# Designing a nanobody against archaeal elongation factor 1-beta

Target, elongation factor 1-beta from Archaea: MGIAAVKIKIMPTSPEVDLERIEETAKELVESMGGKNCNFEEEPIAFGLKAIIAFFAWPEELELEDLEDSLNSIEDVSSIQVIDMRRALG

Starting binder, a nanobody numbered sequentially along its chain: QVQLVESGGGLVQAGGSLRLSCAASGFTKPILVMAWYRQAPGKEREWVAAIPSIGRSPKYADSVKGRFTISRDNAKNTVYLQMNSLKPEDTAVYYCYVLSTSKYWGQGTQVTVSA

Here is the predicted structure of the unmutated complex.
Amino acid sequence: MGIAAVKIKIMPTSPEVDLERIEETAKELVESMGGKNCNFEEEPIAFGLKAIIAFFAWPEELELEDLEDSLNSIEDVSSIQVIDMRRALG
Amino acid sequence: QVQLVESGGGLVQAGGSLRLSCAASGFTKPILVMAWYRQAPGKEREWVAAIPSIGRSPKYADSVKGRFTISRDNAKNTVYLQMNSLKPEDTAVYYCYVLSTSKYWGQGTQVTVSA
């Protein structure tokens, strides 16, 4: 059973959004849907707005679309973009 | 107020079946995931199965694939776990889990599988 290393960019709706709350919810979504080792970095975009970059391991046989849609439904999230997905080999 | 009401646990012989239910009420924000976890005596709580509100593709731990089925009734906001071909190793307290703006846990329902 193969594992993918996934990066997802999460765009908040405004610079005033509580990034930690979004990160906590995103972590729980990833891990409760079968992902592992979910971590985050914050990337400045412009004028105080920051993107959240989620990194996690995801089973290759699982469709990612359900997770993307769930992440997009988090309060104060404007968009979700898968920015990297590669096979994690031993 | 948020409530999770679990039911359906009990004592069953190996090879038997049980159906767990968890009715969720009092949520004012969208529910994102409904799931089941379990904890056997002396062990850490472990993930069993989950169903997201969007897409609804069920996810299962390897140890229960093919034997357990998670499902959800949207009208009742209730998640179910149909447990077939039960083994003594399935003995545990089963916890309902709901993710919304926060994570919420039920009080647990005991499942005991005798040899």

All structures and outcomes here are computed predictions rather than measurements, and real binding may differ.

## The CDR loops and the target's helices

Problem: How does the binder respond to K59Y in CDR2?

Solution: The mutation is a large predicted loss. K59 lies against the target's M33 and L62 and forms a salt bridge with its D66. Tyrosine removes that charge pairing, which may matter in this setting, and the candidate has no reliable docked position. The starting design remains the current lead.

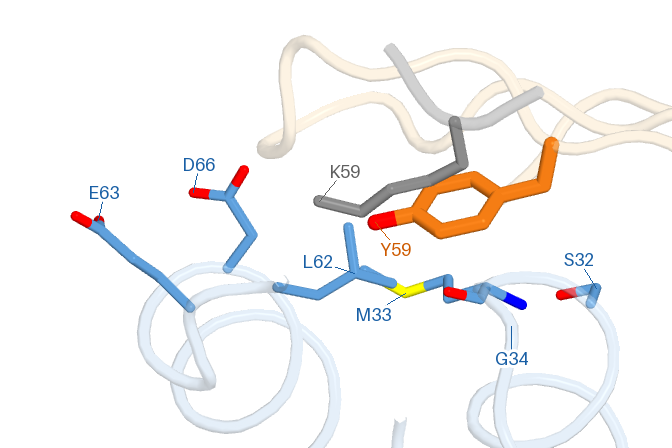
K59Y beside the target's M33, L62 and D66, with the old side chain gray, the new one orange and target residues blue. The close-ups each come from a single predicted structure, whose polar contacts are dashed; the discussion ignores those that don't recur across predictions.

Problem: What follows from combining L32Y in CDR1, P52Y in CDR2, and L99I and K103R in CDR3?

Solution: This candidate ranks far lower and is dropped. In the current lead, binder L32 touches target L29, P52 meets target M33 and D66, L99 meets target E28 and L29, and K103 pairs with E28. Two added tyrosines could crowd this surface, but the binder's placement becomes too uncertain to single out a cause.

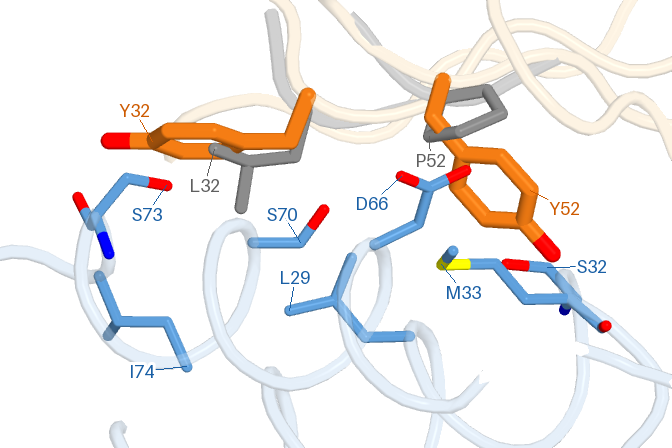
P52Y and L32Y, overlaid on the earlier design's pose, near the target's L29, M33 and D66.

Problem: What does V33L in CDR1 do alone?

Solution: It is predicted to be harmless, with about the same rank. The longer side chain trades the target's M33 for its L29. Packing appears on target E28, S73 and E75, while binder W47 and S57 lose hydrogen bonds and P52 leaves target D66. These shifts seem to cancel, and the current lead stays.

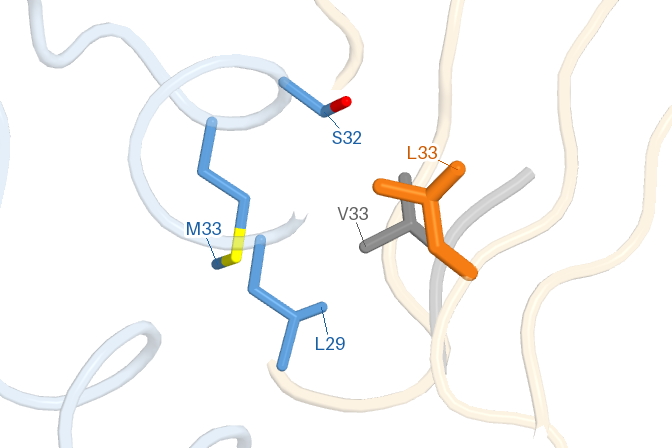
V33L among the target's L29, S32 and M33.

## Around the target's E28 and D66

Problem: How do S57H in CDR2 and K103F in CDR3 fare together?

Solution: Predicted binding is improved, and this becomes the current lead. H57 keeps serine's backbone hydrogen bond to the target's D66, adds another hydrogen bond to it, and rests against both E63 and D66. F103 exchanges a salt bridge with target E28 for packing. Histidine's ability to donate a hydrogen bond suits an acidic patch, though neither mutation is tested alone.

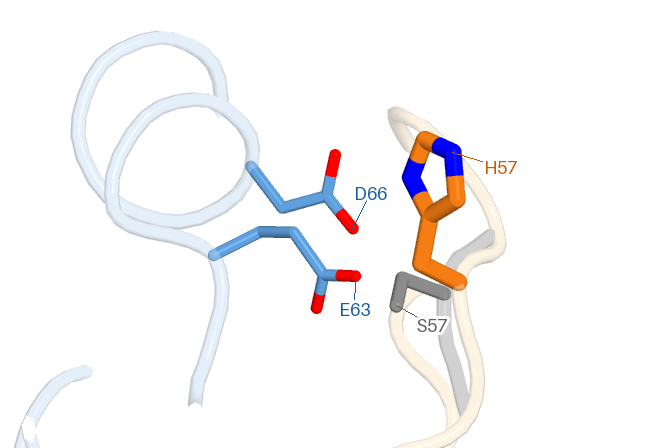
S57H next to the target's E63 and D66.

Problem: What is the effect of Y97L at the base of CDR3?

Solution: The predicted effect is strongly negative, so Y97 stays. Tyrosine hydrogen-bonds to the target's E28 and lies against its S32. Leucine is shorter and has no hydroxyl, and no dependable complex emerges. This single mutation suggests that tyrosine's reach, its hydrogen bond or both help seat the binder.

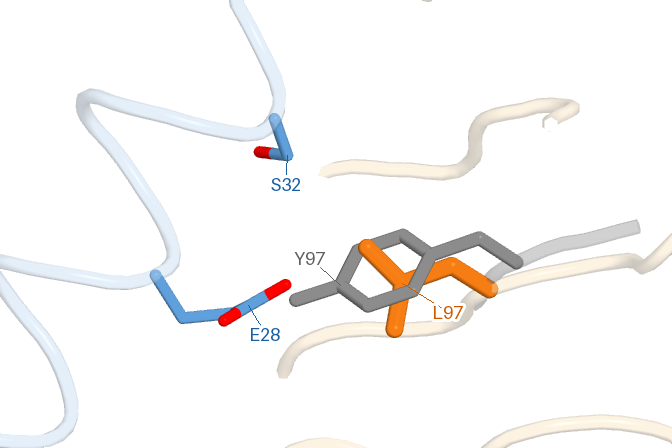
Y97L near the target's E28 and S32.

Problem: What happens when V33L in CDR1 joins A50G, H57K and K59Y in CDR2?

Solution: The candidate ranks higher and becomes the current lead. Binder L33 now spans the target's L29, S32 and M33, where valine reached only M33. Y59 gives up salt bridges with target E63 and D66, but covers M33 and L62 and hydrogen-bonds to D66. K57 only grazes D66, and G50, like alanine, makes little contact. Elsewhere, binder Y37 gains a hydrogen bond to target S32.

K59Y alone was strongly harmful in the starting design, so its predicted effect evidently depends on the other residues. Perhaps the smaller G50 makes room, but no candidate isolates that.

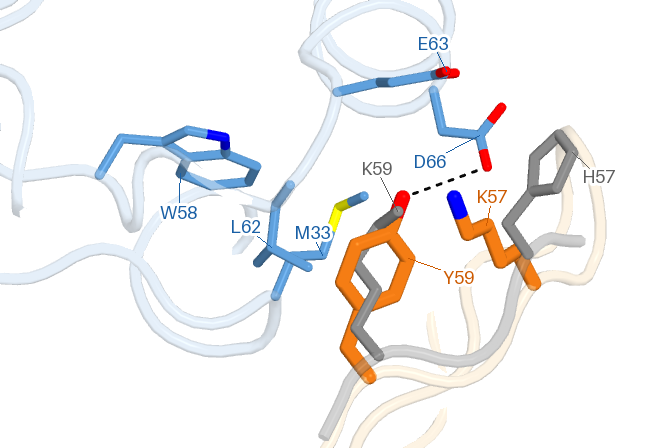
K59Y and H57K by the target's M33, L62, E63 and D66.

Problem: How does I54V in CDR2 compare with the current lead?

Solution: It is a predicted gain and is carried forward. Both side chains rest on the target's D69, and binder L32 picks up contact with target S73. Trimming one carbon may let the neighboring loops settle closer, although the contacts offer only a partial explanation.

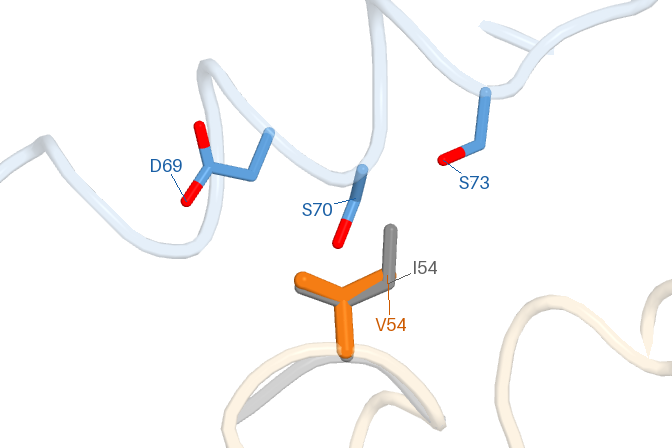
I54V near the target's D69, S70 and S73.

## The rim and center of the interface

Problem: What comes of K29H and L33V in CDR1, K57D in CDR2 and F103H in CDR3?

Solution: Predicted binding is reduced, and the current lead stays. D57 puts a negative charge close to the target's D66, where repulsion is likely. Binder V33 loses target M33, H103 only brushes E28 where phenylalanine covered target E24 and E28, and binder H29 loses a faint contact with target E75. Any of these could contribute.

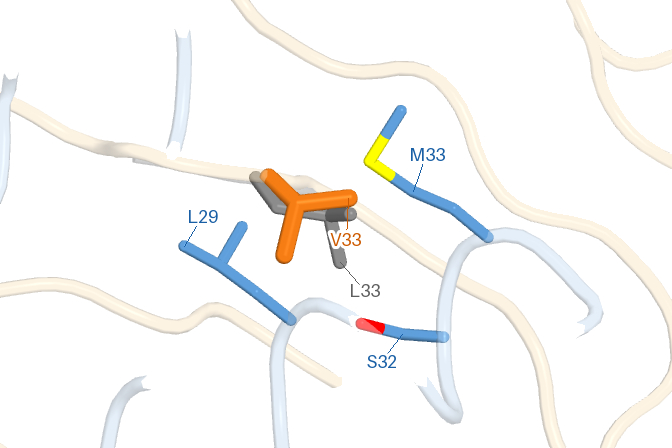
L33V beside the target's L29, S32 and M33.

Problem: Where does a candidate with P30R in CDR1 and T101N in CDR3 rank?

Solution: It ranks lower and is set aside. R30 makes a hydrogen bond to the target's S73, where proline had no lasting contact, while N101 loses threonine's light touch on target E75. The contacts do not explain the drop, and a new hydrogen bond evidently guarantees nothing.

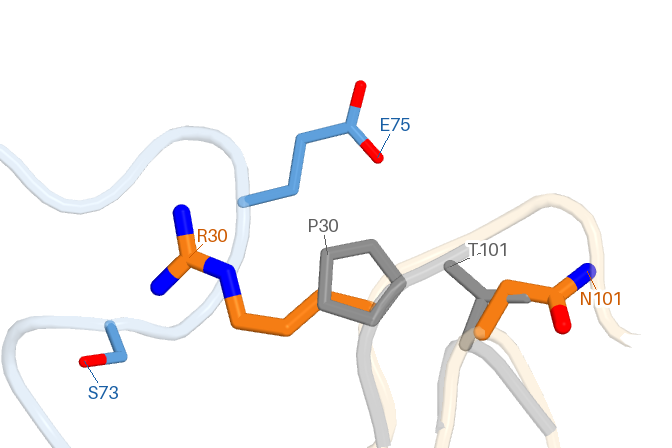
P30R and T101N near the target's S73 and E75.

Problem: How does the binder take G50R and Y59F in CDR2 with Y97W and F103P in CDR3?

Solution: The set is predicted to be very harmful and is discarded, with no trustworthy binding arrangement. It removes the hydroxyls through which Y59 and Y97 can bond to the target's D66 and E28. It also puts a long arginine close to target S32 and removes the F103 ring from target E24 and E28. The causes cannot be separated.

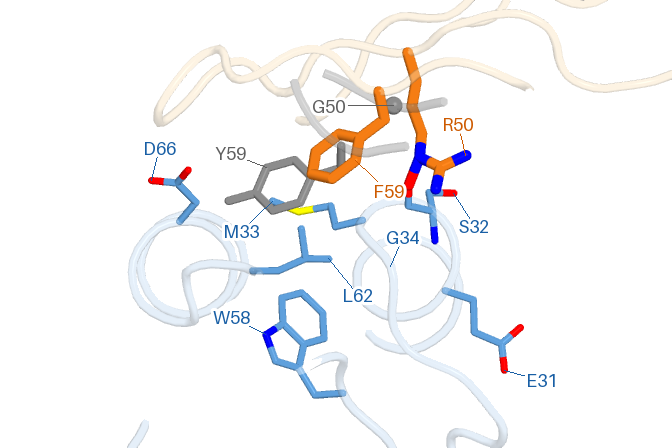
Y59F and G50R around the target's S32, M33, L62 and D66.

Problem: What do G55E and Y59F do together in CDR2?

Solution: The result is a large predicted loss, so neither is kept. F59 retains a ring but cannot supply tyrosine's hydrogen bond to the target's D66. G55 lightly touches the same aspartate, so glutamate could bring repulsion or strain the loop. The docking is too uncertain to distinguish these possibilities.

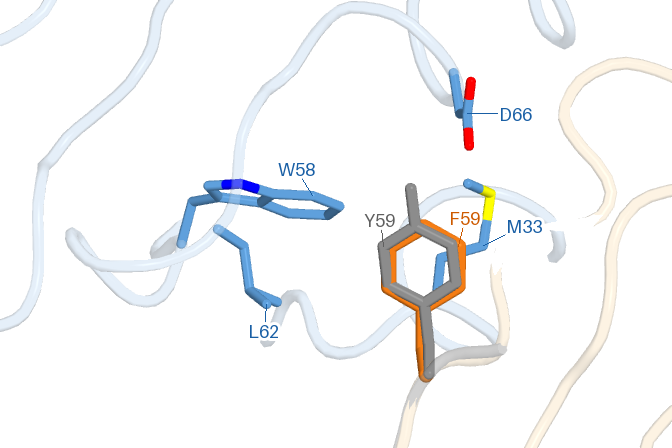
Y59F, overlaid on the earlier design's pose, with the target's M33, L62 and D66.

Problem: What is the outcome of P30R in CDR1 with F103K in CDR3?

Solution: Predicted binding is essentially unchanged, and the current lead stays. R30 now leans on the target's S73. K103 forms salt bridges with target E24 and E28, which phenylalanine only packed against. Lysine suits this acidic edge, but exposed salt bridges compete with water and may add little.

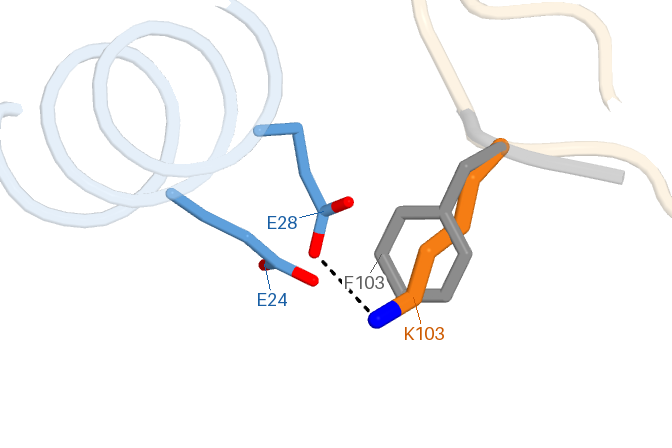
F103K facing the target's E24 and E28.

## The target's M33 patch and its surroundings

Problem: How do L33I in CDR1 and Y59W in CDR2 affect the design?

Solution: The candidate ranks far lower and is not kept. Binder L33 and Y59 both touch the target's M33 in the current lead. Isoleucine branches nearer the backbone, while tryptophan is bulkier and lacks the hydroxyl for target D66. Either could spoil the fit, and no convincing complex is predicted.

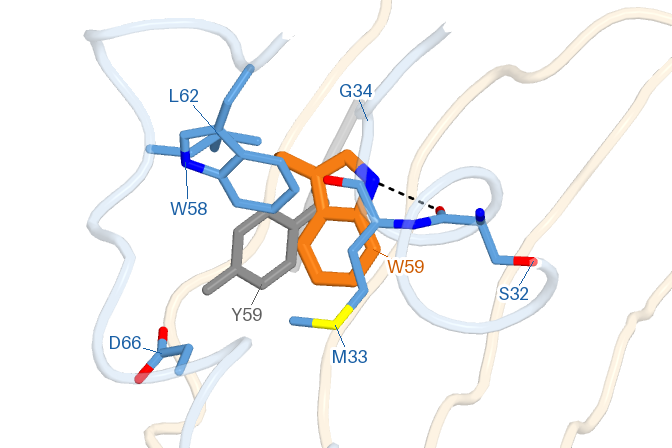
Y59W near the target's M33, L62 and D66.

Problem: What results from G55D and Y59L in CDR2?

Solution: The predicted effect is sharply negative, and the current lead holds. Leucine offers neither the ring that covers the target's M33 and L62 nor a hydrogen bond to its D66. D55 adds an acid where glycine brushed D66. Both are plausible causes, but the binder's position is left unresolved.

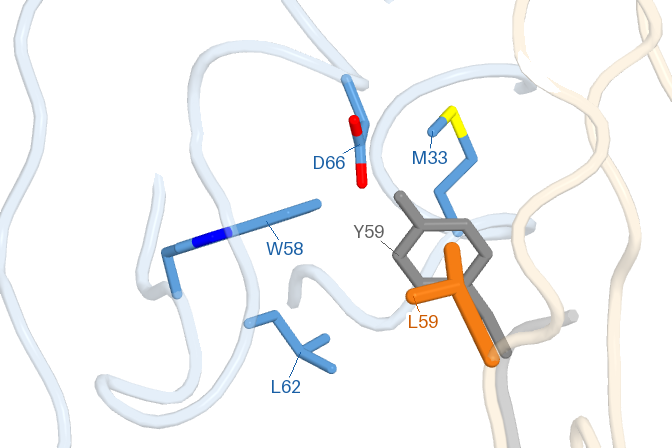
Y59L beside the target's M33, L62 and D66.

Problem: How does K29V in CDR1 fare with Y97F, L99T and S100T in CDR3?

Solution: Predicted binding is greatly reduced, with no settled pose, and the mutations are dropped. F97 cannot make tyrosine's hydrogen bond to the target's E28. T99 is smaller and more polar than the leucine covering target T25, E28 and L29. Binder K29 and S100 had only marginal contacts, so positions 97 and 99 are the likelier causes.

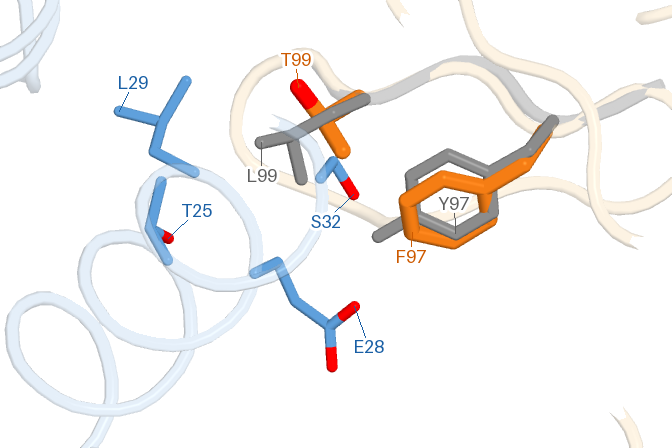
Y97F and L99T, overlaid on the earlier design's pose, near the target's T25, E28 and L29.

Problem: What happens with P30R in CDR1, R56G and K57H in CDR2, and F103K in CDR3?

Solution: The combination is predicted to be helpful and becomes the current lead. H57 packs against the target's D66 and hydrogen-bonds to it, where lysine barely reached. R30 meets target S73, and K103 adds a salt bridge with target E28 but no longer contacts E24. Position 56 has no stable contact before or after. Since P30R with F103K was neutral, the gain probably involves K57H, R56G or both.

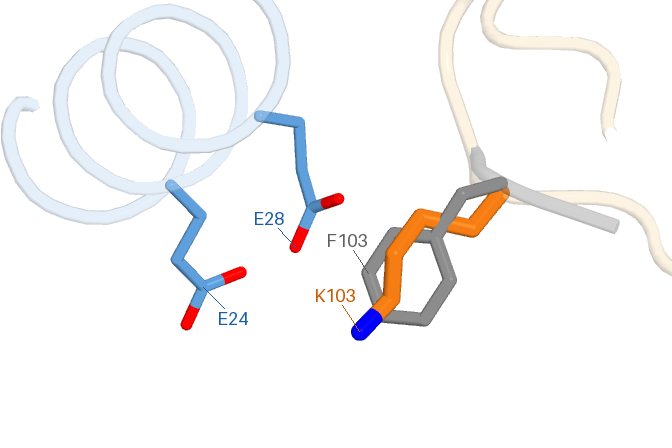
F103K next to the target's E24 and E28.

Problem: What is the effect of V54H, G55Y and Y59H in CDR2 with L99S in CDR3?

Solution: This is a large predicted loss, and the current lead stays. Rings replace the small V54 and G55 beside the target's D69 and D66. Smaller side chains replace Y59 on target M33 and L62, and L99 on target T25, E28 and L29. Crowding and lost packing could both contribute, but no credible docking remains to show which.

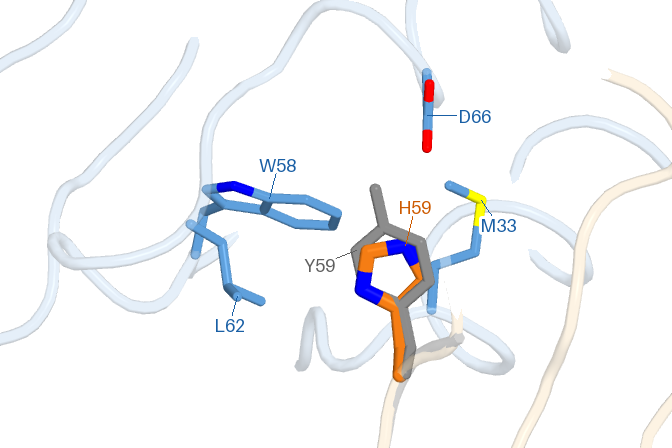
Y59H, overlaid on the earlier design's pose, by the target's M33, L62 and D66.

## The whole interface

The best design ranks far higher than the start, and its interface is predicted with confidence. It carries P30R, V33L, A50G, I54V, R56G, S57H and K59Y.

Final binder: QVQLVESGGGLVQAGGSLRLSCAASGFTKRILLMAWYRQAPGKEREWVAGIPSVGGHPYYADSVKGRFTISRDNAKNTVYLQMNSLKPEDTAVYYCYVLSTSKYWGQGTQVTVSA

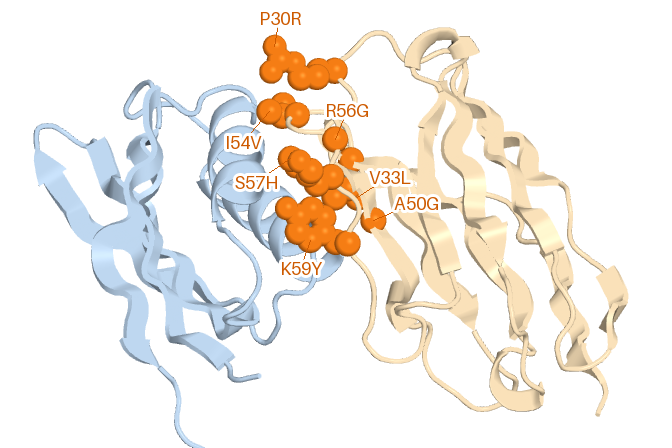
The final complex, with the target pale blue, the binder pale orange and side chains that differ from the start as orange spheres.

## What this target wants

The predictions favor nonpolar packing over the target's L29, M33 and L62. Binder L32, L33 and L99 cover L29, while L33, W47, P52 and Y59 gather on M33. Framework residues W47 and Y37 also hydrogen-bond to target S32.

Around this center, they favor hydrogen-bond donors facing the target's acids: Y97 for E28, and H57 and Y59 for D66. Y97 has direct support from a single mutation. Y59 suits the later designs but not the starting one, and its replacements were all tested alongside other mutations.

At the rim, valine is preferred to isoleucine at binder position 54. Position 103 accepts lysine or phenylalanine, and binder K65 pairs with target E61.

The predictions argue against replacing Y97 or, once it fits, Y59. Acids at binder positions 55 and 57 near target D66, bulky residues at 50 and 52, and small polar residues at 99 also appear only in lower-ranking candidates. They are sensible to avoid, though their individual effects remain uncertain.